# Fitting a nanobody to a helical face of a quinoa pentatricopeptide repeat protein

This site posed a mixed chemical problem: its helices presented greasy leucines and valines right beside charged aspartate, glutamate and lysine side chains. A binder had to cover the hydrocarbon without burying those charges unpartnered. The target was a pentatricopeptide repeat-containing protein from Chenopodium quinoa, possibly a single domain of it, and the binder was a 122-residue nanobody.

Target sequence: MKLIRPLPGIIDFNMLLSSICKIKPHPPFSTVISLYRHLLLLGLRPDHYSLTILANCYCRLGSVHFGLSLLAFTFKLGYQPDVVTFNTLINGFIHSHQLDKSVRLLDKVVNLGFQPDMVTYGSMFKGLCRSGDNAGALKLLENMESYGHYMSDVVIYDTIIDSLCKDQLLPQALHLFKEMKVNGISPNVFTCTTLI

Starting nanobody: QVQLVESGGGLVQAGASLRLSCAASGSFGLLSDYSKGWYRQAPGKQRELVAAIDIATYEINYADSVKGRFTISRDRAKNMVYLQMNSLKPEDTAVYYCNFRYTYDDEEYDSWGQGTQVTVSS

Predicted complex (target, then binder):
Amino acid sequence: MKLIRPLPGIIDFNMLLSSICKIKPHPPFSTVISLYRHLLLLGLRPDHYSLTILANCYCRLGSVHFGLSLLAFTFKLGYQPDVVTFNTLINGFIHSHQLDKSVRLLDKVVNLGFQPDMVTYGSMFKGLCRSGDNAGALKLLENMESYGHYMSDVVIYDTIIDSLCKDQLLPQALHLFKEMKVNGISPNVFTCTTLI
Amino acid sequence: QVQLVESGGGLVQAGASLRLSCAASGSFGLLSDYSKGWYRQAPGKQRELVAAIDIATYEINYADSVKGRFTISRDRAKNMVYLQMNSLKPEDTAVYYCNFRYTYDDEEYDSWGQGTQVTVSS
């Protein structure tokens, strides 16, 4: 039996560094990036899994444009990141006040057949409403229900109705409330209180 | 990229009702819909707006000749647009077209259906 084992490869380091990214409460994202940099100096080139882990690390550190660039590169190589990475990038753009880029990324992700989770859609609606883009929120609602797998829930309707009321767009808020009831989504106490 | 198919046209007597349906299909991303509506073209006339809804504002624009008689509506989950036509008149005789106006990848698009014939006899 051979006593010499192969040296750890990039796949072994990807598994380790992915696990390190899950350490709570403060995942050491900058350390993971530095370790990949060091592995490259040692001749261990990052693969597409490495690039996905790196993209997530950059996004969590607020360097969302670098994360997107890495992801776009893996995409051109024919590799697809998982939906969790897409959600992280979209939320990264939302929290860095680059809402237009988050919408463009969501559009690309949906066209590729991935569906972001309802938490990500909720964050997008909150971001659009917080920036005063009620028109964008109404358009997102239209497209999400027409072309997506998700039906809006009461929380999304409440978010948009509250924003419309704050911006003195009461006819639009009442129209959306009526659609909510017609579509079988039950208003809650918050929804009714907002309209009063 | 968006394909539109109208249905529900036909021959009716003056004063009757019809409901037109427009089925939309295709994928073109999010935040791309700006307006959904109906146009009509009578023989020898230019195509005219009948009714449209602006998705960003929920404003509905009706032609003056159809106000109070026609109602536009939609079903987002089915990706359908409807035109309820009541109290039909011979002058409503036309080919009715579904129209989606939208932006995709920073380019503006006008998608049209093939049209459905509505004929109203006296």

All structures were modeled, so read every effect on binding as a prediction rather than a measurement. Numbering runs sequentially along each chain, not by an antibody scheme. A script chose the swaps, and each step was compared with the incumbent, the best design up to then.

## 1. Gly26 to Met and Ala56 to Lys

Once Gly26 to Met and Ala56 to Lys were introduced, the predicted interaction weakened sharply, and no reliable pose emerged. In CDR1, Gly26 had only grazed the target's Tyr147, while Ala56 in CDR2 had rested against the target's Lys139. Placing a lysine beside a lysine could have caused repulsion, though the swaps were not separated. The starting design remained the incumbent.

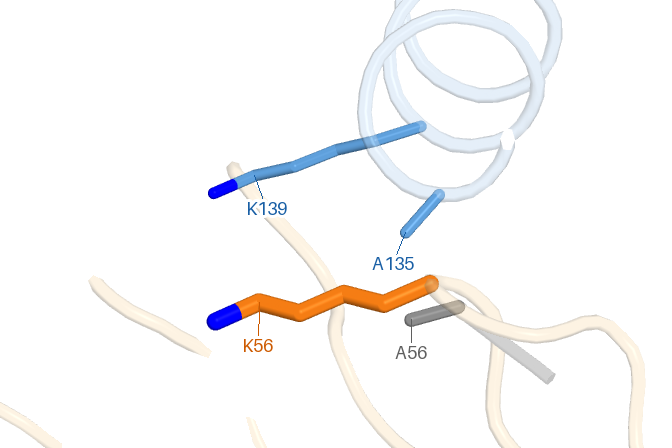
Ala56 to Lys near Ala135 and Lys139, with the old side chain gray, the new one orange and target residues blue. Here and below, any dashes link polar atoms that lie close in one sampled model; the text follows the consensus of the predictions, so the two can differ.

## 2. Leu30 to Ile

With Leu30 to Ile applied in CDR1, predicted binding went up. The leucine had packed against the target's Leu106, Val110, Leu140 and Asn143, with a backbone hydrogen bond to Asp107. Isoleucine kept that bond, added a backbone bond to Asn143, and lay against Leu106, Asp107, Leu140 and Tyr147. Branching closer to the backbone may have seated the loop better while keeping the leucines covered. This became the incumbent.

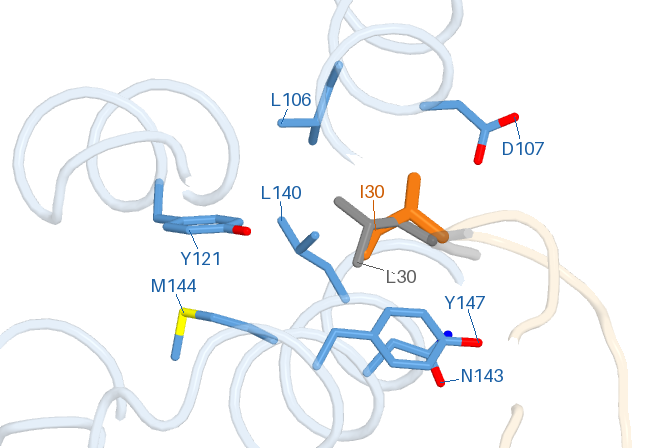
Leu30 to Ile among target residues including Leu106, Asp107, Leu140, Asn143 and Tyr147.

## 3. Ile30 to Asp

The Ile30 to Asp variant lost much of its predicted affinity and could not be placed with confidence. The isoleucine had sat against the target's Leu106, Leu140 and Asp107. A carboxylate there would probably pay to shed its water and also be repelled by Asp107. Ile30 stayed.

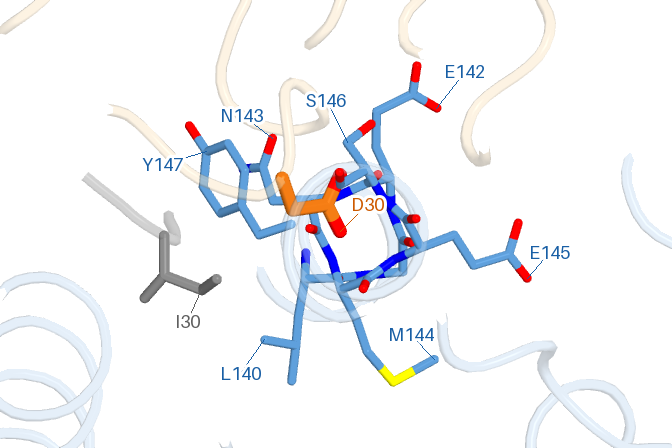
Ile30 to Asp, laid onto the earlier pose, near the target's Leu140, Asn143 and Tyr147.

## 4. Gly29 to Asp, Ile55 to Leu and Tyr58 to Phe

Once Gly29 to Asp, Ile55 to Leu and Tyr58 to Phe went in, the modeled interaction weakened greatly, leaving no dependable pose. Gly29 had brushed the target's Asp107 and Asn143. In CDR2, Ile55 had lain against the target's Lys139 and Glu142, and Tyr58 against Leu138, His175, Leu176 and Glu179. Another acid near Asp107 was a plausible culprit, but the two conservative swaps could not be cleared. None was kept.

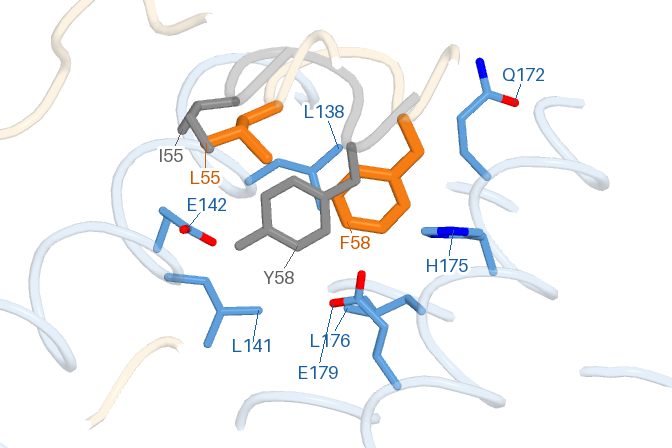
Tyr58 to Phe and Ile55 to Leu, with the target's Leu138, Glu142, His175, Leu176 and Glu179.

## 5. Gly29 to Asn and Ser32 to Gln

When Gly29 to Asn and Ser32 to Gln were applied in CDR1, predicted binding went down. Asn29 only skimmed the target's Asp107, Val110, Asn111 and Tyr147, and Gln32 touched Lys139 and Asn143 as lightly as serine had. Meanwhile, the binder's Leu31 lost its packing against the target's Gly136. The larger side chains may have nudged the loop out of place, and both were dropped.

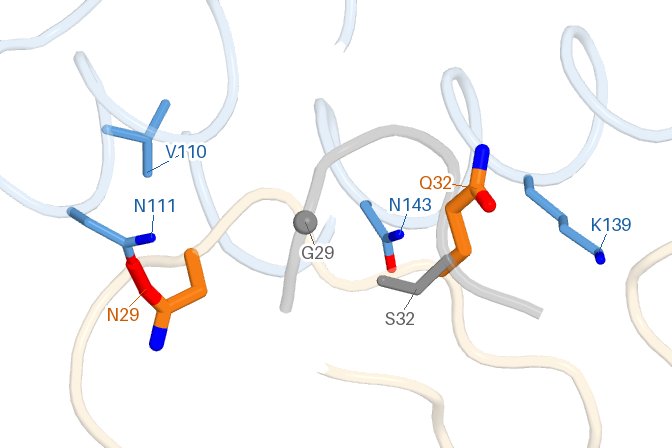
Gly29 to Asn and Ser32 to Gln near the target's Val110, Asn111, Lys139 and Asn143, with the old binder laid onto the new pose.

## 6. Ile30 to Asn, Tyr34 to Leu and Tyr58 to Leu

The variant with Ile30 to Asn, Tyr34 to Leu and Tyr58 to Leu roughly kept its predicted affinity. Asn30 gave up isoleucine's packing and only grazed the target's Asp107, while position 34 stayed marginal. Leu58 packed against the target's Leu138, Gln172 and His175, with a backbone hydrogen bond to His175.

The binder's Leu31 also shifted, leaving the target's Val103, Gly136 and Lys139 for Tyr147 and a backbone bond to Asn143. These new contacts may have offset the losses. A neutral polar residue was tolerated at position 30 in this company, suggesting that charge had been aspartate's main problem. The incumbent stood.

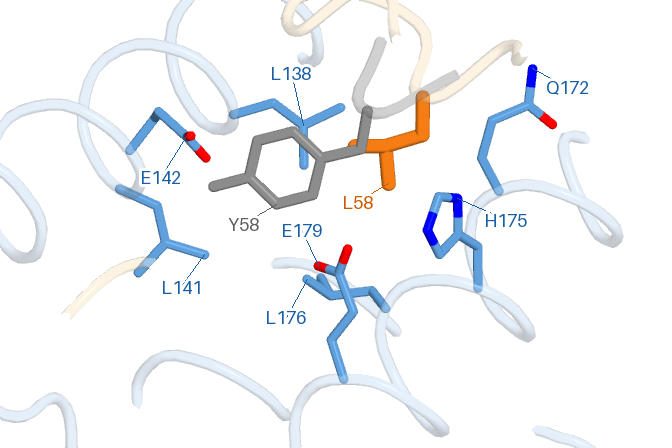
Tyr58 to Leu beside target residues including Leu138, Gln172 and His175.

## 7. Gly29 to Arg and Ile55 to Trp

Once Gly29 to Arg and Ile55 to Trp were introduced, the predicted interaction weakened severely, with no trustworthy pose. Both added considerable bulk, one near the target's Asp107 and Asn143, the other against Lys139 and Glu142. Arginine might have paired with Asp107, but crowding at either position could have outweighed that. Neither swap was kept.

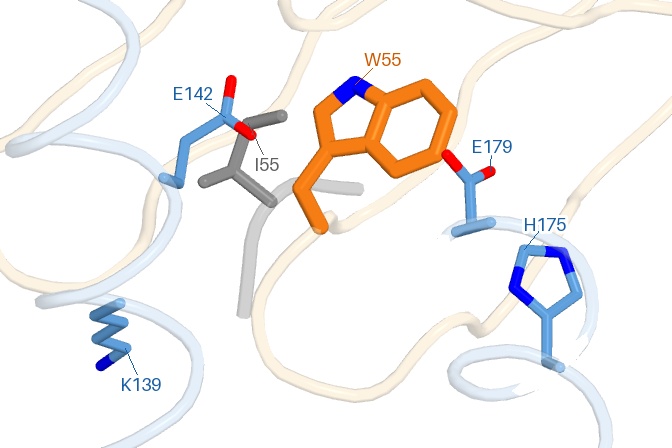
Ile55 to Trp with the target's Lys139, Glu142, His175 and Glu179.

## 8. Leu31 to Asn and Tyr58 to Ser

With Leu31 to Asn and Tyr58 to Ser applied, computed binding fell. In CDR1, Leu31 had packed against the target's Val103, Gly136, Lys139 and Leu140, whereas asparagine made only glancing contacts. Ser58 retained the target's His175 but lost Leu138, Leu176 and Glu179. Both swaps withdrew hydrophobic cover, a likely cause of the decline, though their shares were unknown. The incumbent was unchanged.

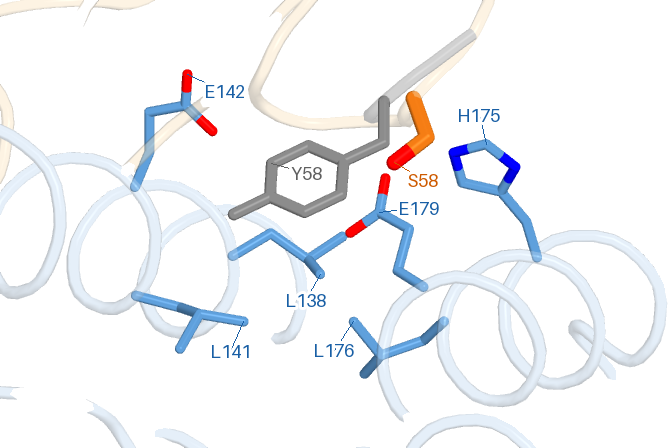
Tyr58 to Ser near the target's Leu138, His175, Leu176 and Glu179.

## 9. Ser27 to Gln, Leu31 to Phe and Ser32 to Gly

The variant with Ser27 to Gln, Leu31 to Phe and Ser32 to Gly gained predicted affinity. Phe31 held on to the target's Val103, Gly136 and Leu140, let go of Lys139, and reached Leu106, Met124 and Leu128. Gln27 and Gly32 touched the target only lightly. Elsewhere, the binder's Ile30 picked up the target's Tyr121, and the binder's Glu59 hydrogen-bonded to the target's Gln172.

Fuller coverage of the greasy pocket by the ring was an attractive explanation, but no swap was tested alone. All three entered the new incumbent.

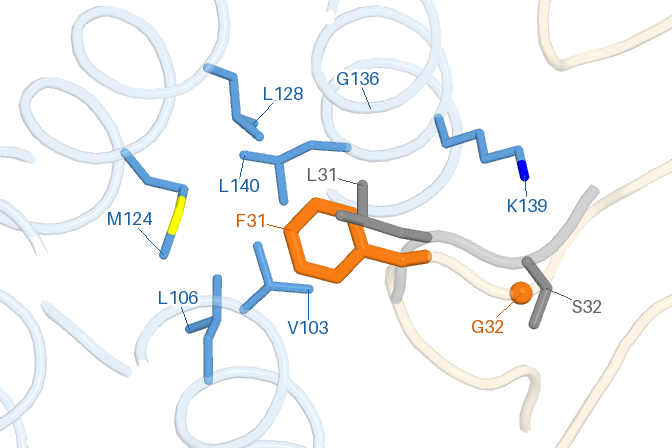
Leu31 to Phe and Ser32 to Gly, with target residues including Val103, Leu106, Met124, Leu128 and Leu140.

## 10. Lys36 to Tyr

Once Lys36 to Tyr was introduced in CDR1, the modeled interaction weakened drastically, and no convincing pose remained. The lysine had packed against the target's Glu142 and formed a salt bridge with it. Tyrosine removed the positive charge and put a rigid ring in its place, so lost pairing, crowding or both were probably responsible. Lys36 stayed.

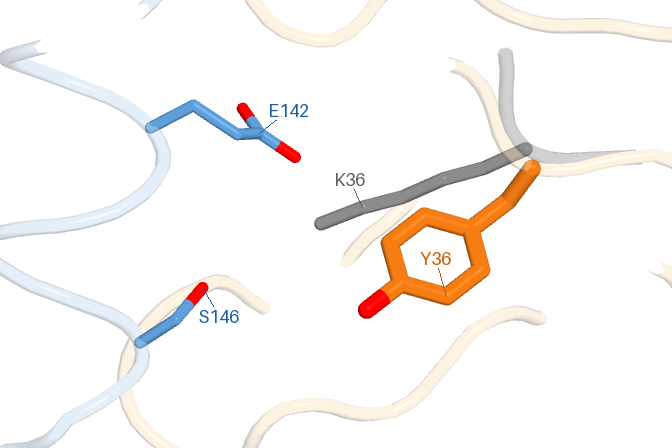
Lys36 to Tyr, laid onto the earlier pose, beside the target's Glu142 and Ser146.

## 11. Phe28 to Pro and Tyr34 to Ile

When Phe28 to Pro and Tyr34 to Ile were applied in CDR1, predicted binding rose. Proline still packed against the target's Tyr147 but lacked phenylalanine's backbone hydrogen bond to it. Position 34 made no lasting contact before or after. The binder's Ile30 gained packing on the target's Leu106 and Asn143, and the binder's Asp33 settled against the target's Glu142, while Ile30 and Tyr58 lost hydrogen bonds.

These trades did not clearly explain the gain, although proline may have stiffened the loop in a useful shape. Both swaps were carried forward.

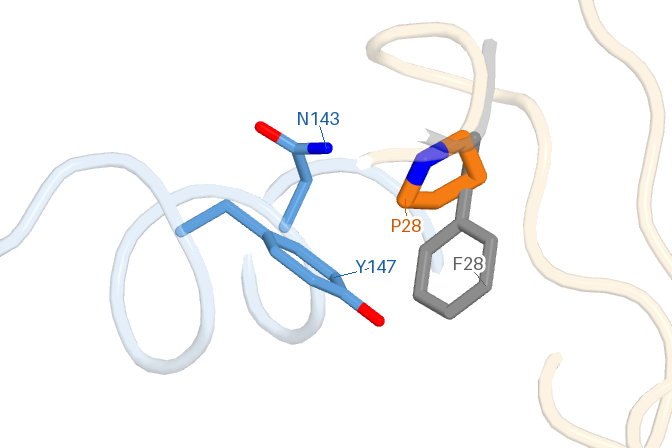
Phe28 to Pro next to the target's Asn143 and Tyr147.

## 12. Asp106 to Gly

The variant with the binder's Asp106 changed to Gly essentially kept its predicted affinity. This CDR3 aspartate had formed a salt bridge with the target's Arg104, and glycine made no stable contact. The pair may have contributed little because water competes well for exposed charges. The incumbent retained its aspartate.

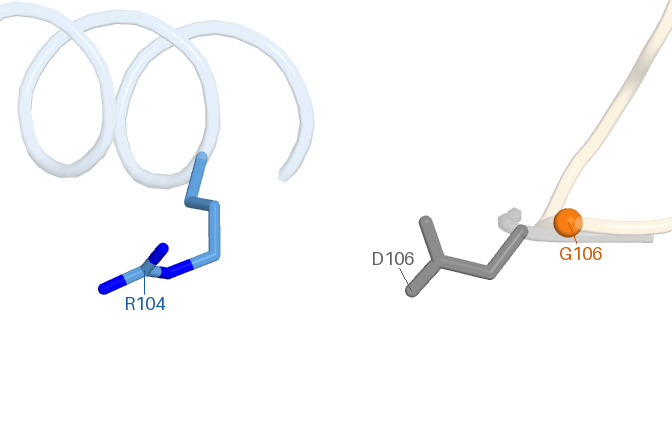
The binder's Asp106 to Gly beside the target's Arg104.

## 13. Ile30 to Leu, Phe31 to Lys and Ile55 to Pro

Once Ile30 to Leu, Phe31 to Lys and Ile55 to Pro went in, the predicted interaction weakened steeply, without a credible pose. Leucine had been workable at position 30 in the starting design, so suspicion fell mainly on the others. Lys31 would bring a charge into the pocket lined by the target's Val103, Met124 and Leu128, and Pro55 could distort CDR2 beside the target's Lys139 and Glu142. All three were discarded.

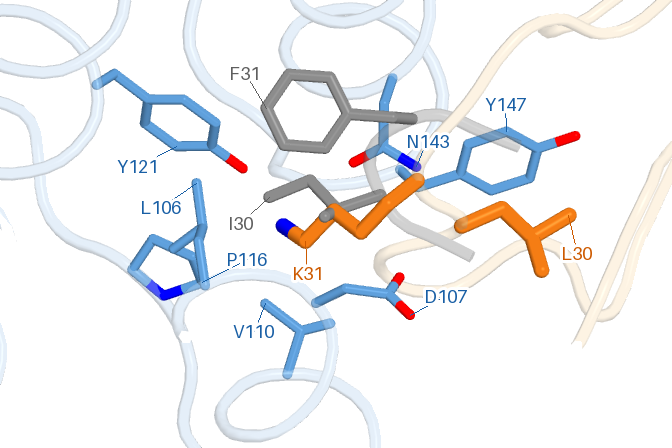
Phe31 to Lys and Ile30 to Leu, laid onto the earlier pose, near target residues including Leu106, Asp107, Val110 and Tyr121.

## 14. Phe31 to Leu, Asp33 to Phe and Asp105 to Pro

With Phe31 to Leu, Asp33 to Phe and Asp105 to Pro applied, computed binding stayed about flat. Leu31 remained in the pocket but lost the target's Leu106 and Met124. Phe33 kept aspartate's contact with the target's Glu142 and spread onto Asn143 and Tyr147, while position 105 in CDR3 stayed peripheral. CDR1 gained hydrogen bonds as CDR2 lost contact with the target's Ala135 and Gln172. The changes may have cancelled out, and the incumbent stood.

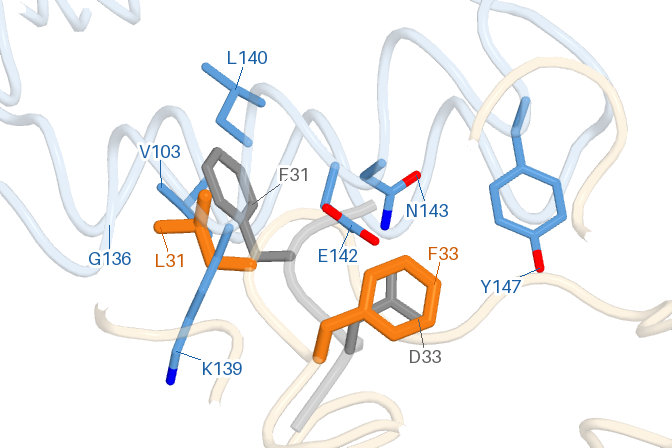
Phe31 to Leu and Asp33 to Phe, with target residues including Val103, Leu140, Glu142, Asn143 and Tyr147.

## 15. Thr103 to Ser

The Thr103 to Ser variant held about the same predicted affinity. Neither side chain made lasting contact with the target from this CDR3 position, so losing a methyl group probably mattered little. The swap was not adopted.

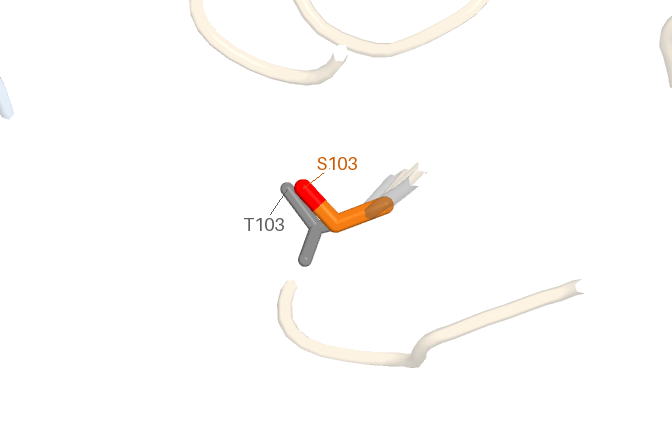
Thr103 to Ser, with no target residue close enough to be drawn.

## What this target wants from a binder

The best design came from step 11 and carried Gln27, Pro28, Ile30, Phe31, Gly32 and Ile34 as its changes. It was predicted to bind far better than the start, with a moderately confident modeled interface.

Final nanobody: QVQLVESGGGLVQAGASLRLSCAASGQPGIFGDISKGWYRQAPGKQRELVAAIDIATYEINYADSVKGRFTISRDRAKNMVYLQMNSLKPEDTAVYYCNFRYTYDDEEYDSWGQGTQVTVSS

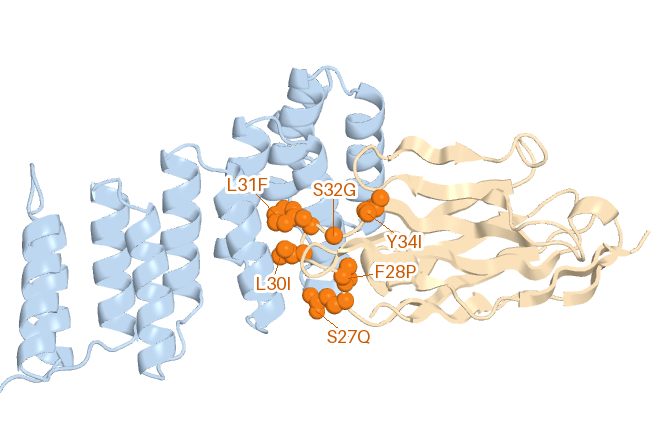
The final complex, with the target pale blue, the binder pale orange and side chains that differ from the start as orange spheres.

The predictions favored a hydrophobic anchor in CDR1. Isoleucine at position 30 covered the target's Leu106, Val110 and Leu140 while its backbone bonded to Asp107. Phenylalanine at 31 reached the target's Val103, Met124 and Leu128, although leucine was also workable. Beside them, Pro28 lay against the target's Tyr147. In CDR2, Tyr58 covered the target's Leu138, His175 and Leu176, and leucine was tolerated there in one combination.

The models also favored positive charge facing the target's glutamates. The binder's Lys36 and framework Arg74 paired with Glu142, and framework Arg76 with Glu145 and Glu179, though only the lysine was tested. The CDR3 positions tried appeared to matter little.

The clearest things to avoid, by these predictions, were an acid at position 30 and tyrosine in place of Lys36. Results from combined swaps also argued, less firmly, for keeping Gly29 and Ile55, leaving 32 and 56 small, keeping polar or charged side chains out of 31, and not shrinking 58 to serine.